# Reading a nanobody interface, one mutant at a time

The target is an actinobacterial-type integration host factor from an unclassified Rhodococcus, possibly just one domain of it: MADVPALTSEERAEAWAKAAAIRKARRDILLAVQTGQLTVSDVLEHAETNAIVSKTWVSALMKALPGADAVWASQILKELSIADNQRIGGLSAKQRQDLLGITTRRWDRGG

The starting binder is a nanobody of 113 residues: EVQLVESGGGVVQPGGSLRLSCVASRITVRLPVIAWYRQTPGNQRDWLATINRKGSTRYADSVKGRFTVSRDNAKNTVYLQMNSLRPEDTALYYCRDLFLGYWGQGTLVTVSS

The predicted pose of the binder on its target:
């Protein structure tokens, strides 16, 4: 009596569609950052109310910034004591403040 | 699920003005970050402007100075004020919640003499 019933083909299709929608929503948010439609401040504010934002890696957000690359993103995370697998929702108040300070100086003051 | 409803489109002469509105369908929904887009036939939707919950705004270069986005949080409404309209502003205009990804149905703006 320990067997869990297998998902029906409808249930598998629904799970796949939900996962795809989450991936698309995350991609769209990061693209909006990359193209200047959203700021880092807007994204960080939404971590408390948006699970997709909250569960997004900080490294993914940093790499989305215009002109950013993986080397730069890794260096900033290390400098700010943010783990490689840190999610946005897990940032401390100090980490958020430091991250905003660095990103504001580079992207908000002159593009 | 939240739906966004655009309104205020219509026909105007070049040089004219229109104000578009974007309203969330559910009364408990705040509109945290709303962007306006437009689409002409055969083309991708072009981003025009974004307004965040605190009223801070960003604009595409193509509309800066002519379009103004604003919000009235008491009415849960975001506005796009379009001034000095040109024939090339003829398009279907959409609002979008940038974090939830919802689109409205669009409202048509036609600028013709």
């Amino acid at each position: 009596m320990a067997d869990v019933p297998a998902l029906t083909s409808e249930e598998r299709a629904e799970a796949w569609a939900k996962a795809a929608a989450i991936r698309k929503a995350r991609r769209d948010i990061l693209l909006a950052v990359q193209t200047g439609q959203l700021t880092v401040s807007d994204v960080l504010e939404h971590a408390e109310t948006n699970a997709i934002v909250s569960k997004t890696w900080v490294s993914a957000l940093m790499k989305a910034l215009p002109g950013a690359d993986a080397v730069w993103a890794s260096q900033i995370l290390k400098e700010l004591s943010i783990a490689d697998n840190q999610r946005i929702g897990g940032l401390s108040a100090k980490q958020r403040q430091d991250l905003l300070g660095i990103t504001t100086r580079r992207w908000d003051r002159g593009g | 699920e939240v739906q966004l409803v655009e309104s205020g489109g219509g026909v105007v002469q070049p040089g004219g003005s229109l104000r578009l509105s974007c309203v969330a369908s559910r009364i408990t929904v705040r509109l945290p970050v709303i962007a306006w887009y437009r689409q002409t036939p055969g083309n991708q939707r072009d981003w025009l402007a974004t307004i965040n919950r605190k009223g801070s705004t960003r604009y595409a270069d193509s509309v800066k100075g002519r379009f103004t986005v604003s919000r009235d949080n008491a009415k849960n409404t975001v506005y796009l004020q379009m001034n000095s309209l040109r024939p090339e502003d003829t398009a279907l205009y959409y609002c979008r919640d940038l974090f939830l990804g919802y689109w409205g149905q669009g409202t048509l703006v036609t600028v013709s003499s």

The site combines helical target residues, including D28, I29, D42, V43, E45, H46 and V53, with loop residues such as G36 through T39 and N50. Numbering runs sequentially along each chain, without an antibody scheme.

Every structure and binding outcome here is computed rather than measured. Each mutant is built on, and compared with, the best design so far, called the template.

## 1. K54R

Q: The binder's K54, in CDR2, forms a salt bridge with target E45. Does K54R hold the target more tightly?

A: Seemingly not; the predicted grip stays similar. Arginine keeps the bridge, and binder T50 picks up contact with target Q37. Either positive side chain appears to serve, and the template stays as it is.

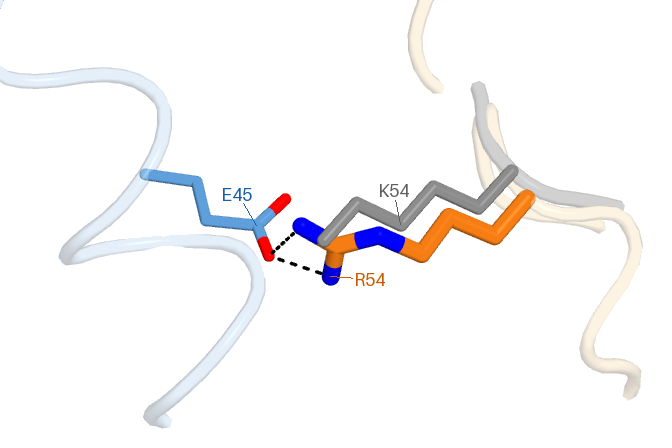
K54R beside target E45, with the old side chain in gray, the new one in orange and target residues in blue. Dashes in these pictures mark polar contacts in a single prediction; the description keeps to bonds found in a majority of the models.

## 2. L98G/F99P

Q: In CDR3, L98 rests against target L38. F99 nestles among target I29, L38, D42, V43, H46 and V53, while its backbone hydrogen-bonds to target N50. Will L98G/F99P bind worse?

A: Yes, far worse in the prediction, with no reliable binding position. The pair removes much hydrophobic surface, and proline lacks a backbone NH, so either substitution could be responsible.

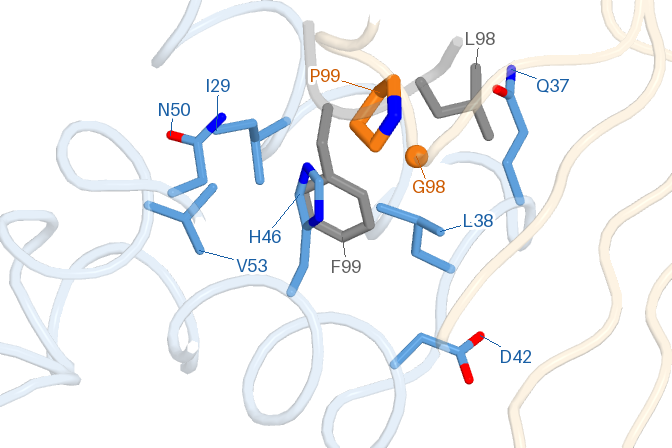
L98G/F99P with target I29, L38, H46 and V53.

## 3. K54N/L98Q

Q: K54 pairs with target E45, and L98 touches target L38. Does K54N/L98Q impair binding?

A: Yes, predicted binding is severely impaired, and the model cannot place the binder with confidence. Losing a charge and making a greasy contact polar are both plausible costs, which this mutant cannot separate.

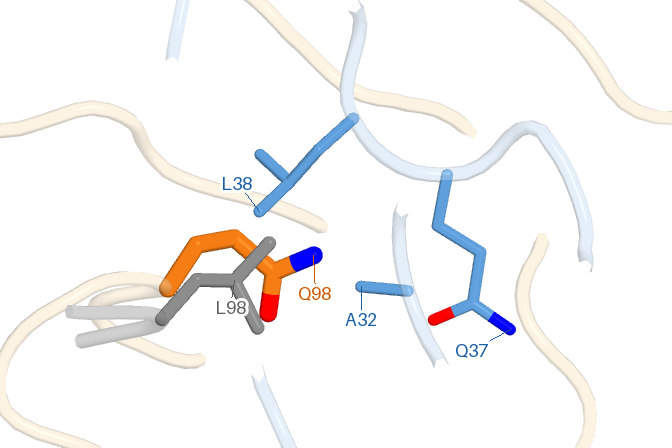
L98Q near target A32, Q37 and L38.

## 4. P32M/F99L

Q: P32, in CDR1, leans on target H46, while F99 fills a largely hydrophobic pocket. Does P32M/F99L grip more tightly?

A: Seemingly not; the modelled grip is about the same. M32 makes no lasting contact. L99 still reaches target I29, L38 and H46 and keeps the backbone bond to N50, suggesting that a smaller hydrophobic residue can suffice. Neither substitution is kept.

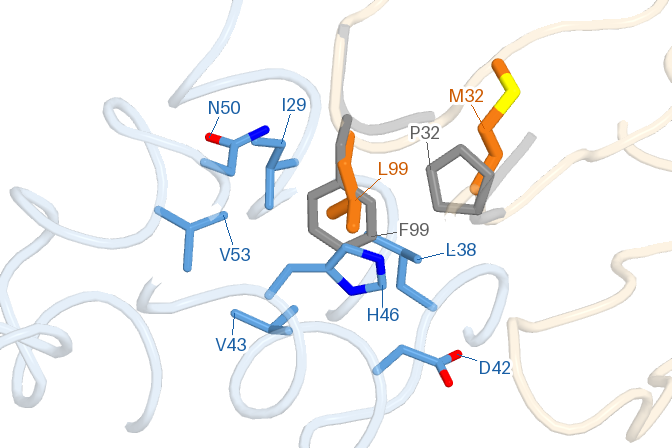
P32M/F99L with target I29, L38, H46 and N50.

## 5. T28S

Q: The binder's T28, in CDR1, has no stable contact with the target. Is T28S going to bind worse?

A: No, about equally, the model says. Serine makes no stable contact either, so the missing methyl group probably matters little. The template is unchanged.

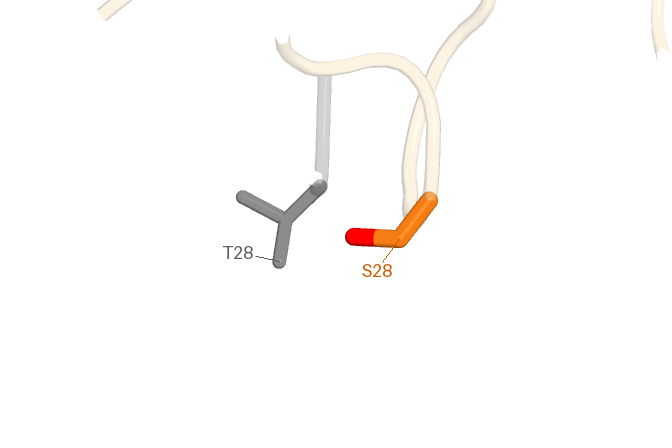
T28S with the old binder laid onto the new pose and no target residue close enough to draw.

## 6. P32M/L98G

Q: P32 touches target H46, and L98 touches target L38. Does P32M/L98G impair binding?

A: Yes, heavily, according to the prediction, which finds no convincing arrangement. P32M was tolerated in mutant 4, albeit alongside F99L, so suspicion falls on L98G. Glycine offers L38 no side chain and may loosen CDR3.

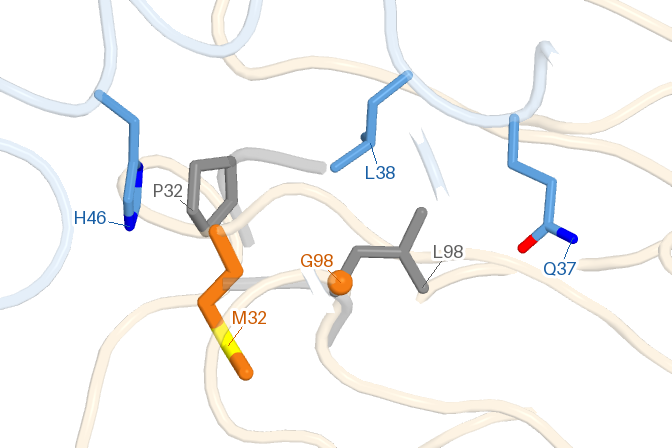
P32M/L98G with target Q37, L38 and H46.

## 7. T50K/L100Y

Q: T50, in CDR2, hydrogen-bonds to the backbone of target Q37, while L100, in CDR3, only grazes target N50. Does T50K/L100Y hold on more tightly?

A: Seemingly not; the predicted grip loosens drastically, leaving no dependable placement. A long lysine may not fit where threonine makes its short-range bond, though the tyrosine could also contribute.

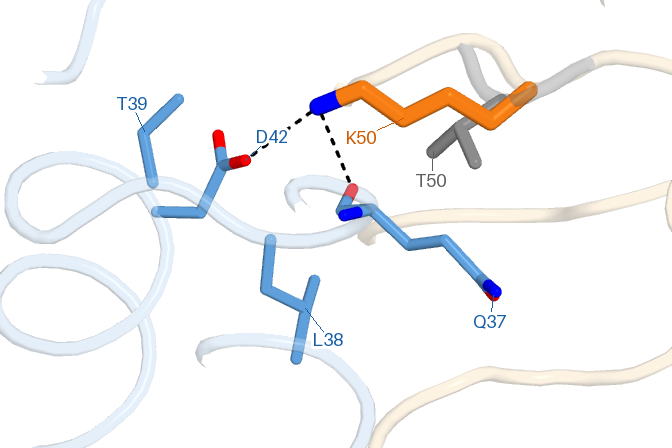
T50K near target Q37, L38, T39 and D42.

## 8. N52Y

Q: N52, in CDR2, hydrogen-bonds to target D42. Will N52Y bind worse?

A: Yes, it is predicted to be much worse, and its position on the target becomes uncertain. This substitution acts alone. Tyrosine's ring probably crowds a spot where a compact amide can reach the aspartate.

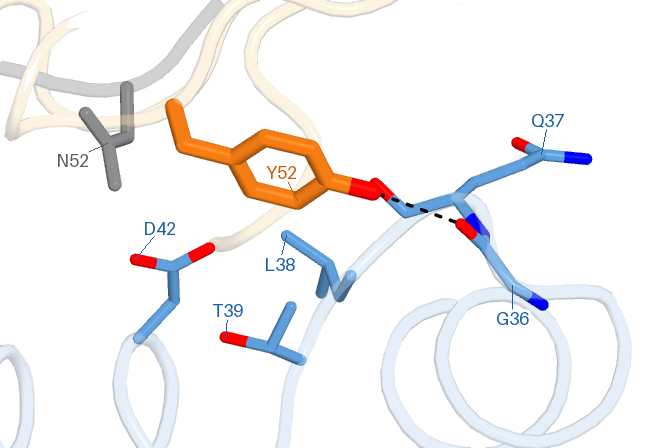
N52Y beside target D42 and the G36–T39 loop.

## 9. F99Y

Q: F99 sits against target I29, L38, V43 and V53, among others. Does F99Y impair binding?

A: Yes, the computed loss is large, with no trustworthy complex. The only addition is a hydroxyl. Since leucine was tolerated here, the pocket likely objects to extra length or a buried polar group.

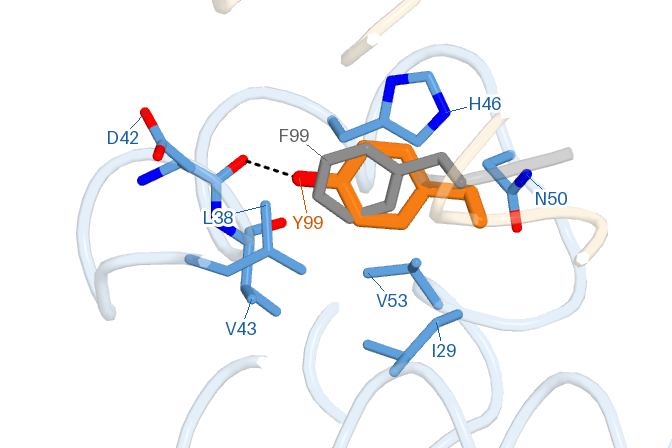
F99Y among target I29, L38, V43 and V53.

## 10. R30S/F99Y

Q: R30, in CDR1, has no persistent target contact, whereas F99 occupies the pocket. Does R30S/F99Y hold the target more tightly?

A: Seemingly not; the modelled grip is far weaker, and no clear binding position emerges. F99Y alone does the same, so all we learn about R30S is that it offers no rescue.

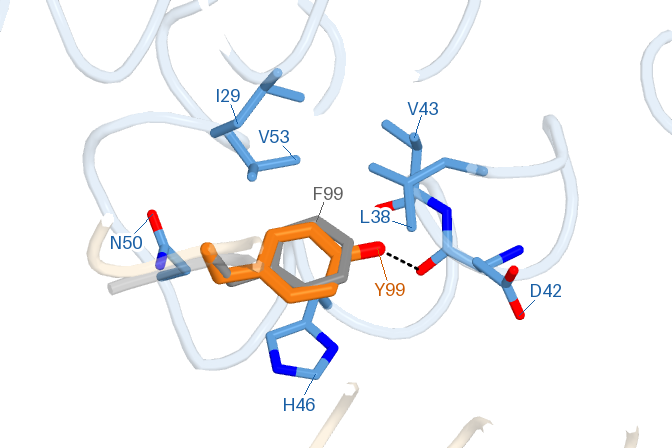
F99Y with target I29, L38, D42, V43 and H46.

## 11. V29F/K54R

Q: The binder's V29, in CDR1, makes no steady target contact, and K54 bridges to target E45. Is V29F/K54R going to bind worse?

A: No, it is predicted to bind better, and it becomes the template. R54 keeps the bridge, while F29 has no steady contact. K54R alone was neutral, which points to V29F or the combination, but the contacts don't explain the gain.

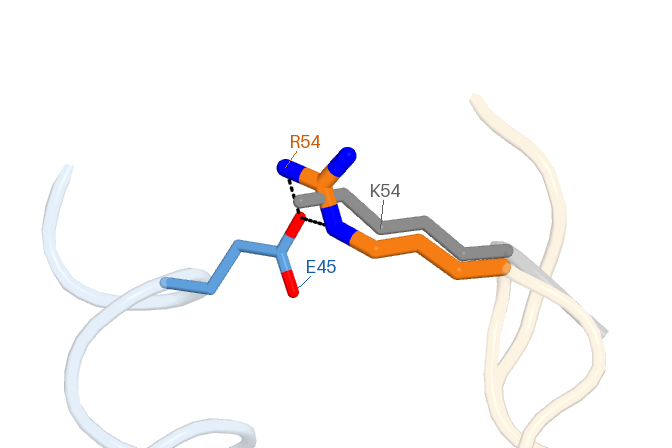
K54R next to target E45.

## 12. R58L/F99W

Q: R58, in CDR2, hydrogen-bonds to the backbone of target G36 and lies against G36 and T39. F99 fills the pocket. Does R58L/F99W impair binding?

A: Yes, greatly, in a prediction that yields no credible complex. Leucine's side chain cannot make arginine's hydrogen bond, and tryptophan may overfill the pocket. Either could be the cause.

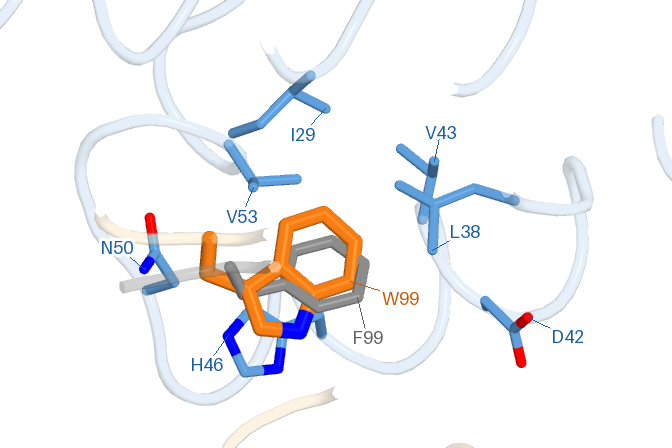
F99W among target I29, L38, V43 and V53.

## 13. R58Q/R96N

Q: R58 holds the target's G36 backbone. R96, in CDR3, forms a salt bridge with target D28 but also lies near the positive target K24. Does R58Q/R96N grip more tightly?

A: Seemingly not; predicted binding falls sharply, and the binder has no settled position. Both positive charges go at once, and the shorter amides may reach neither partner. The blame cannot be divided.

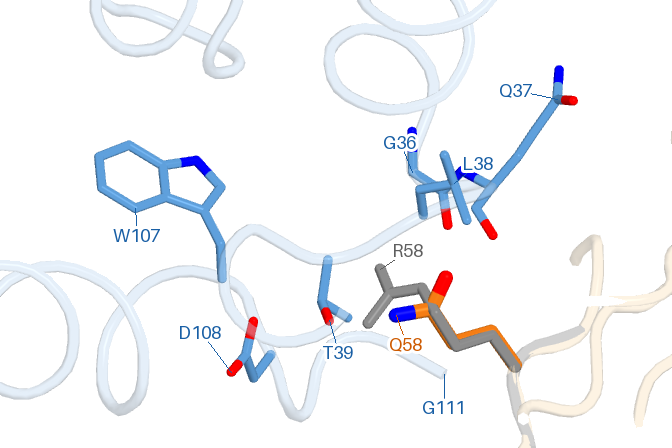
R58Q, with the mutant laid onto the earlier design's pose, near target G36, T39 and W107.

## 14. T28S

Q: In the current template, binder T28 still lacks a steady target contact. Will T28S bind worse here?

A: No, the prediction is again about equal. S28 finds no partner, even with F29 next door, and the substitution is not adopted.

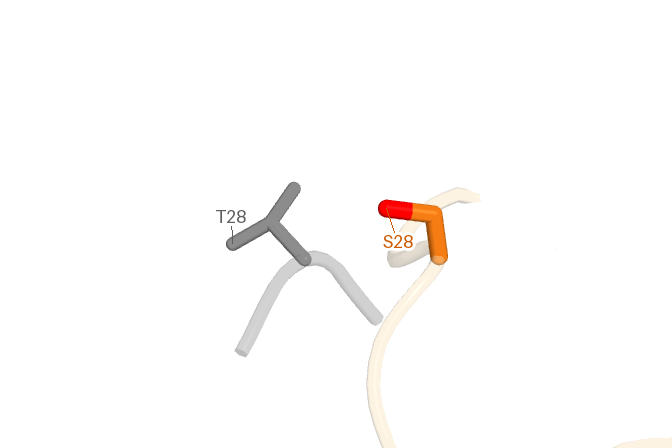
T28S, with no target residue near enough to draw.

## 15. R58D

Q: R58 bonds to the backbone of target G36 and touches T39. Does R58D impair binding?

A: Yes, modelled binding is badly impaired, with no reliable placement. This isolates position 58. Aspartate is short and cannot donate a hydrogen bond to a backbone carbonyl, and its charge may clash with nearby target D108.

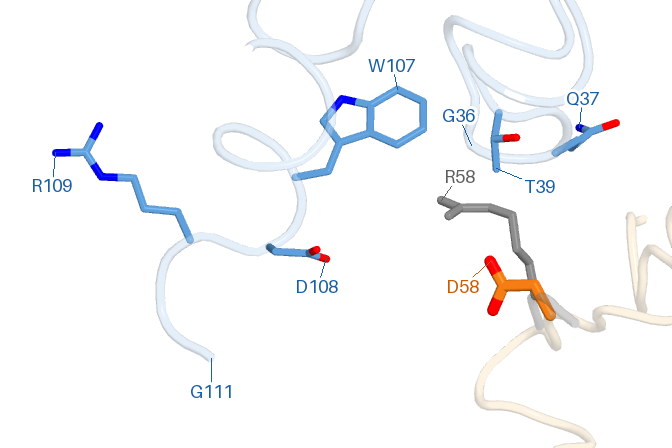
R58D near target G36, T39, D108 and R109.

## 16. F99T/L100N

Q: F99 is lodged in the pocket, and L100 brushes target N50. Does F99T/L100N hold on more tightly?

A: Seemingly not; the predicted grip is far looser, and the model cannot settle on a complex. Small, polar threonine probably leaves the pocket underfilled, although L100N may share the responsibility.

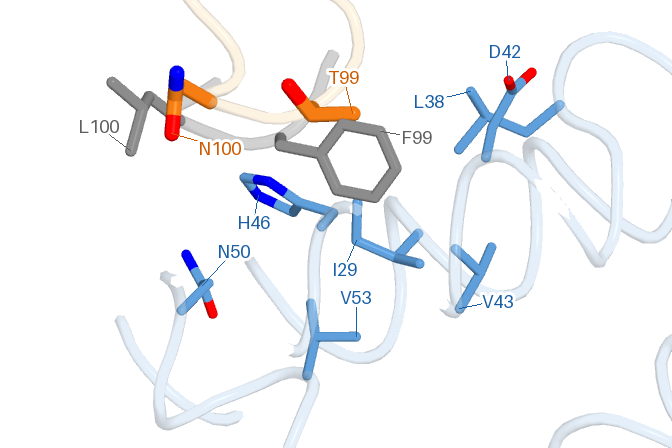
F99T/L100N with target I29, L38, N50 and V53.

## 17. R96K

Q: R96 pairs with target D28 while sitting close to target K24. Is R96K going to bind worse?

A: No, better, by the prediction, and it joins the template. Lysine keeps the D28 salt bridge, and the close approach to K24 disappears. It likely preserves the attraction while easing the repulsion.

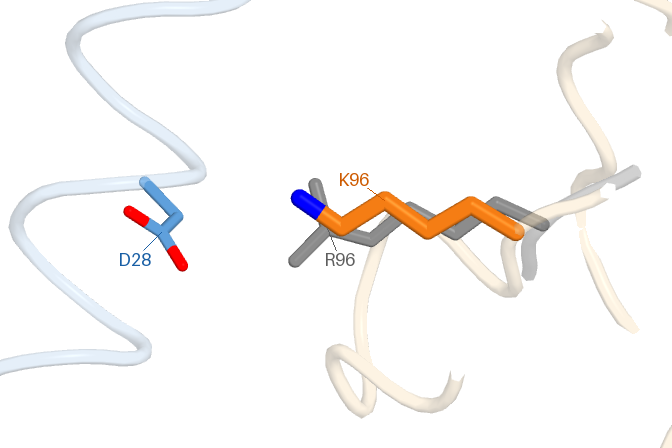
R96K beside target D28.

## 18. T28S/P32S

Q: Neither T28 nor P32 in the binder's CDR1 touches the target steadily in this template. Does T28S/P32S impair binding?

A: No, it improves predicted binding, and both substitutions are kept. Neither serine makes a steady contact, but other binder residues do. The L31 backbone now hydrogen-bonds to target H46, V33 meets target L38, and R53 trades contact with H46 for a salt bridge to target E45.

T28S was neutral on earlier templates, so P32S is the likelier driver, though it is never tested alone. Serine may let the loop resettle, a benefit not seen with methionine in mutant 4.

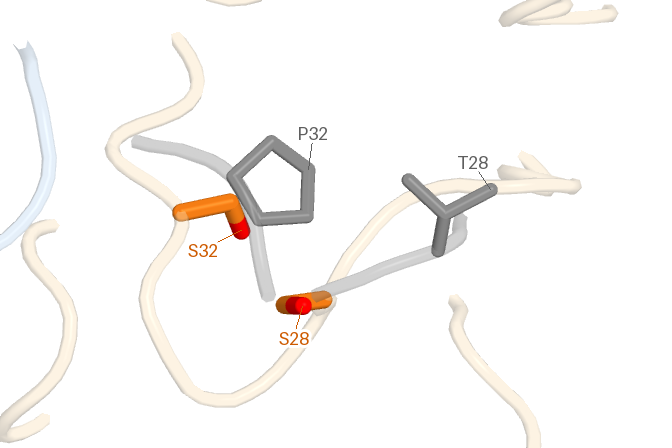
T28S/P32S, with no target residue close enough to draw.

## The resulting design

The best design carries T28S/V29F/P32S/K54R/R96K: EVQLVESGGGVVQPGGSLRLSCVASRISFRLSVIAWYRQTPGNQRDWLATINRRGSTRYADSVKGRFTVSRDNAKNTVYLQMNSLRPEDTALYYCKDLFLGYWGQGTLVTVSS

Its predicted binding is far better than the starting nanobody's, and its interface is modelled with confidence.

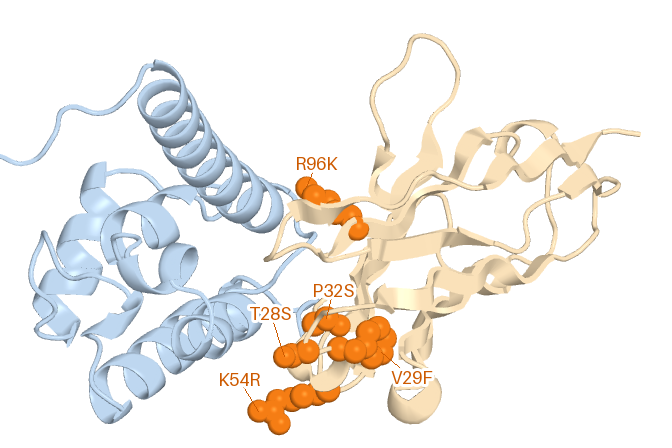
The whole final complex, with the target in pale blue, the binder in pale orange and the changed side chains as orange spheres.

## What this target wants

The predictions favor a hydrophobic center, with binder F99 in the pocket lined by target I29, L38, V43 and V53, and binder L98 and V33 against target L38. Leucine appears tolerable at 99, but tyrosine does not. Every mutant that replaces L98 fares poorly, though each has a second substitution.

Around that center, they favor compact hydrogen-bonding residues: binder T50 for the target's Q37 backbone and N52 for target D42. Binder R58 reaches the target's G36 backbone, and framework Y37 and W47 flank target Q37. The target's acids suit positive partners, with binder R53 and R54 facing E45, and lysine preferred over arginine at 96 for D28.

In CDR1, the favored designs carry F29 and S32, whose effects appear indirect. The predictions argue against a bulky ring at 52, a negative charge at 58, polar groups in the pocket at 99, and crowding target K24 with a like charge.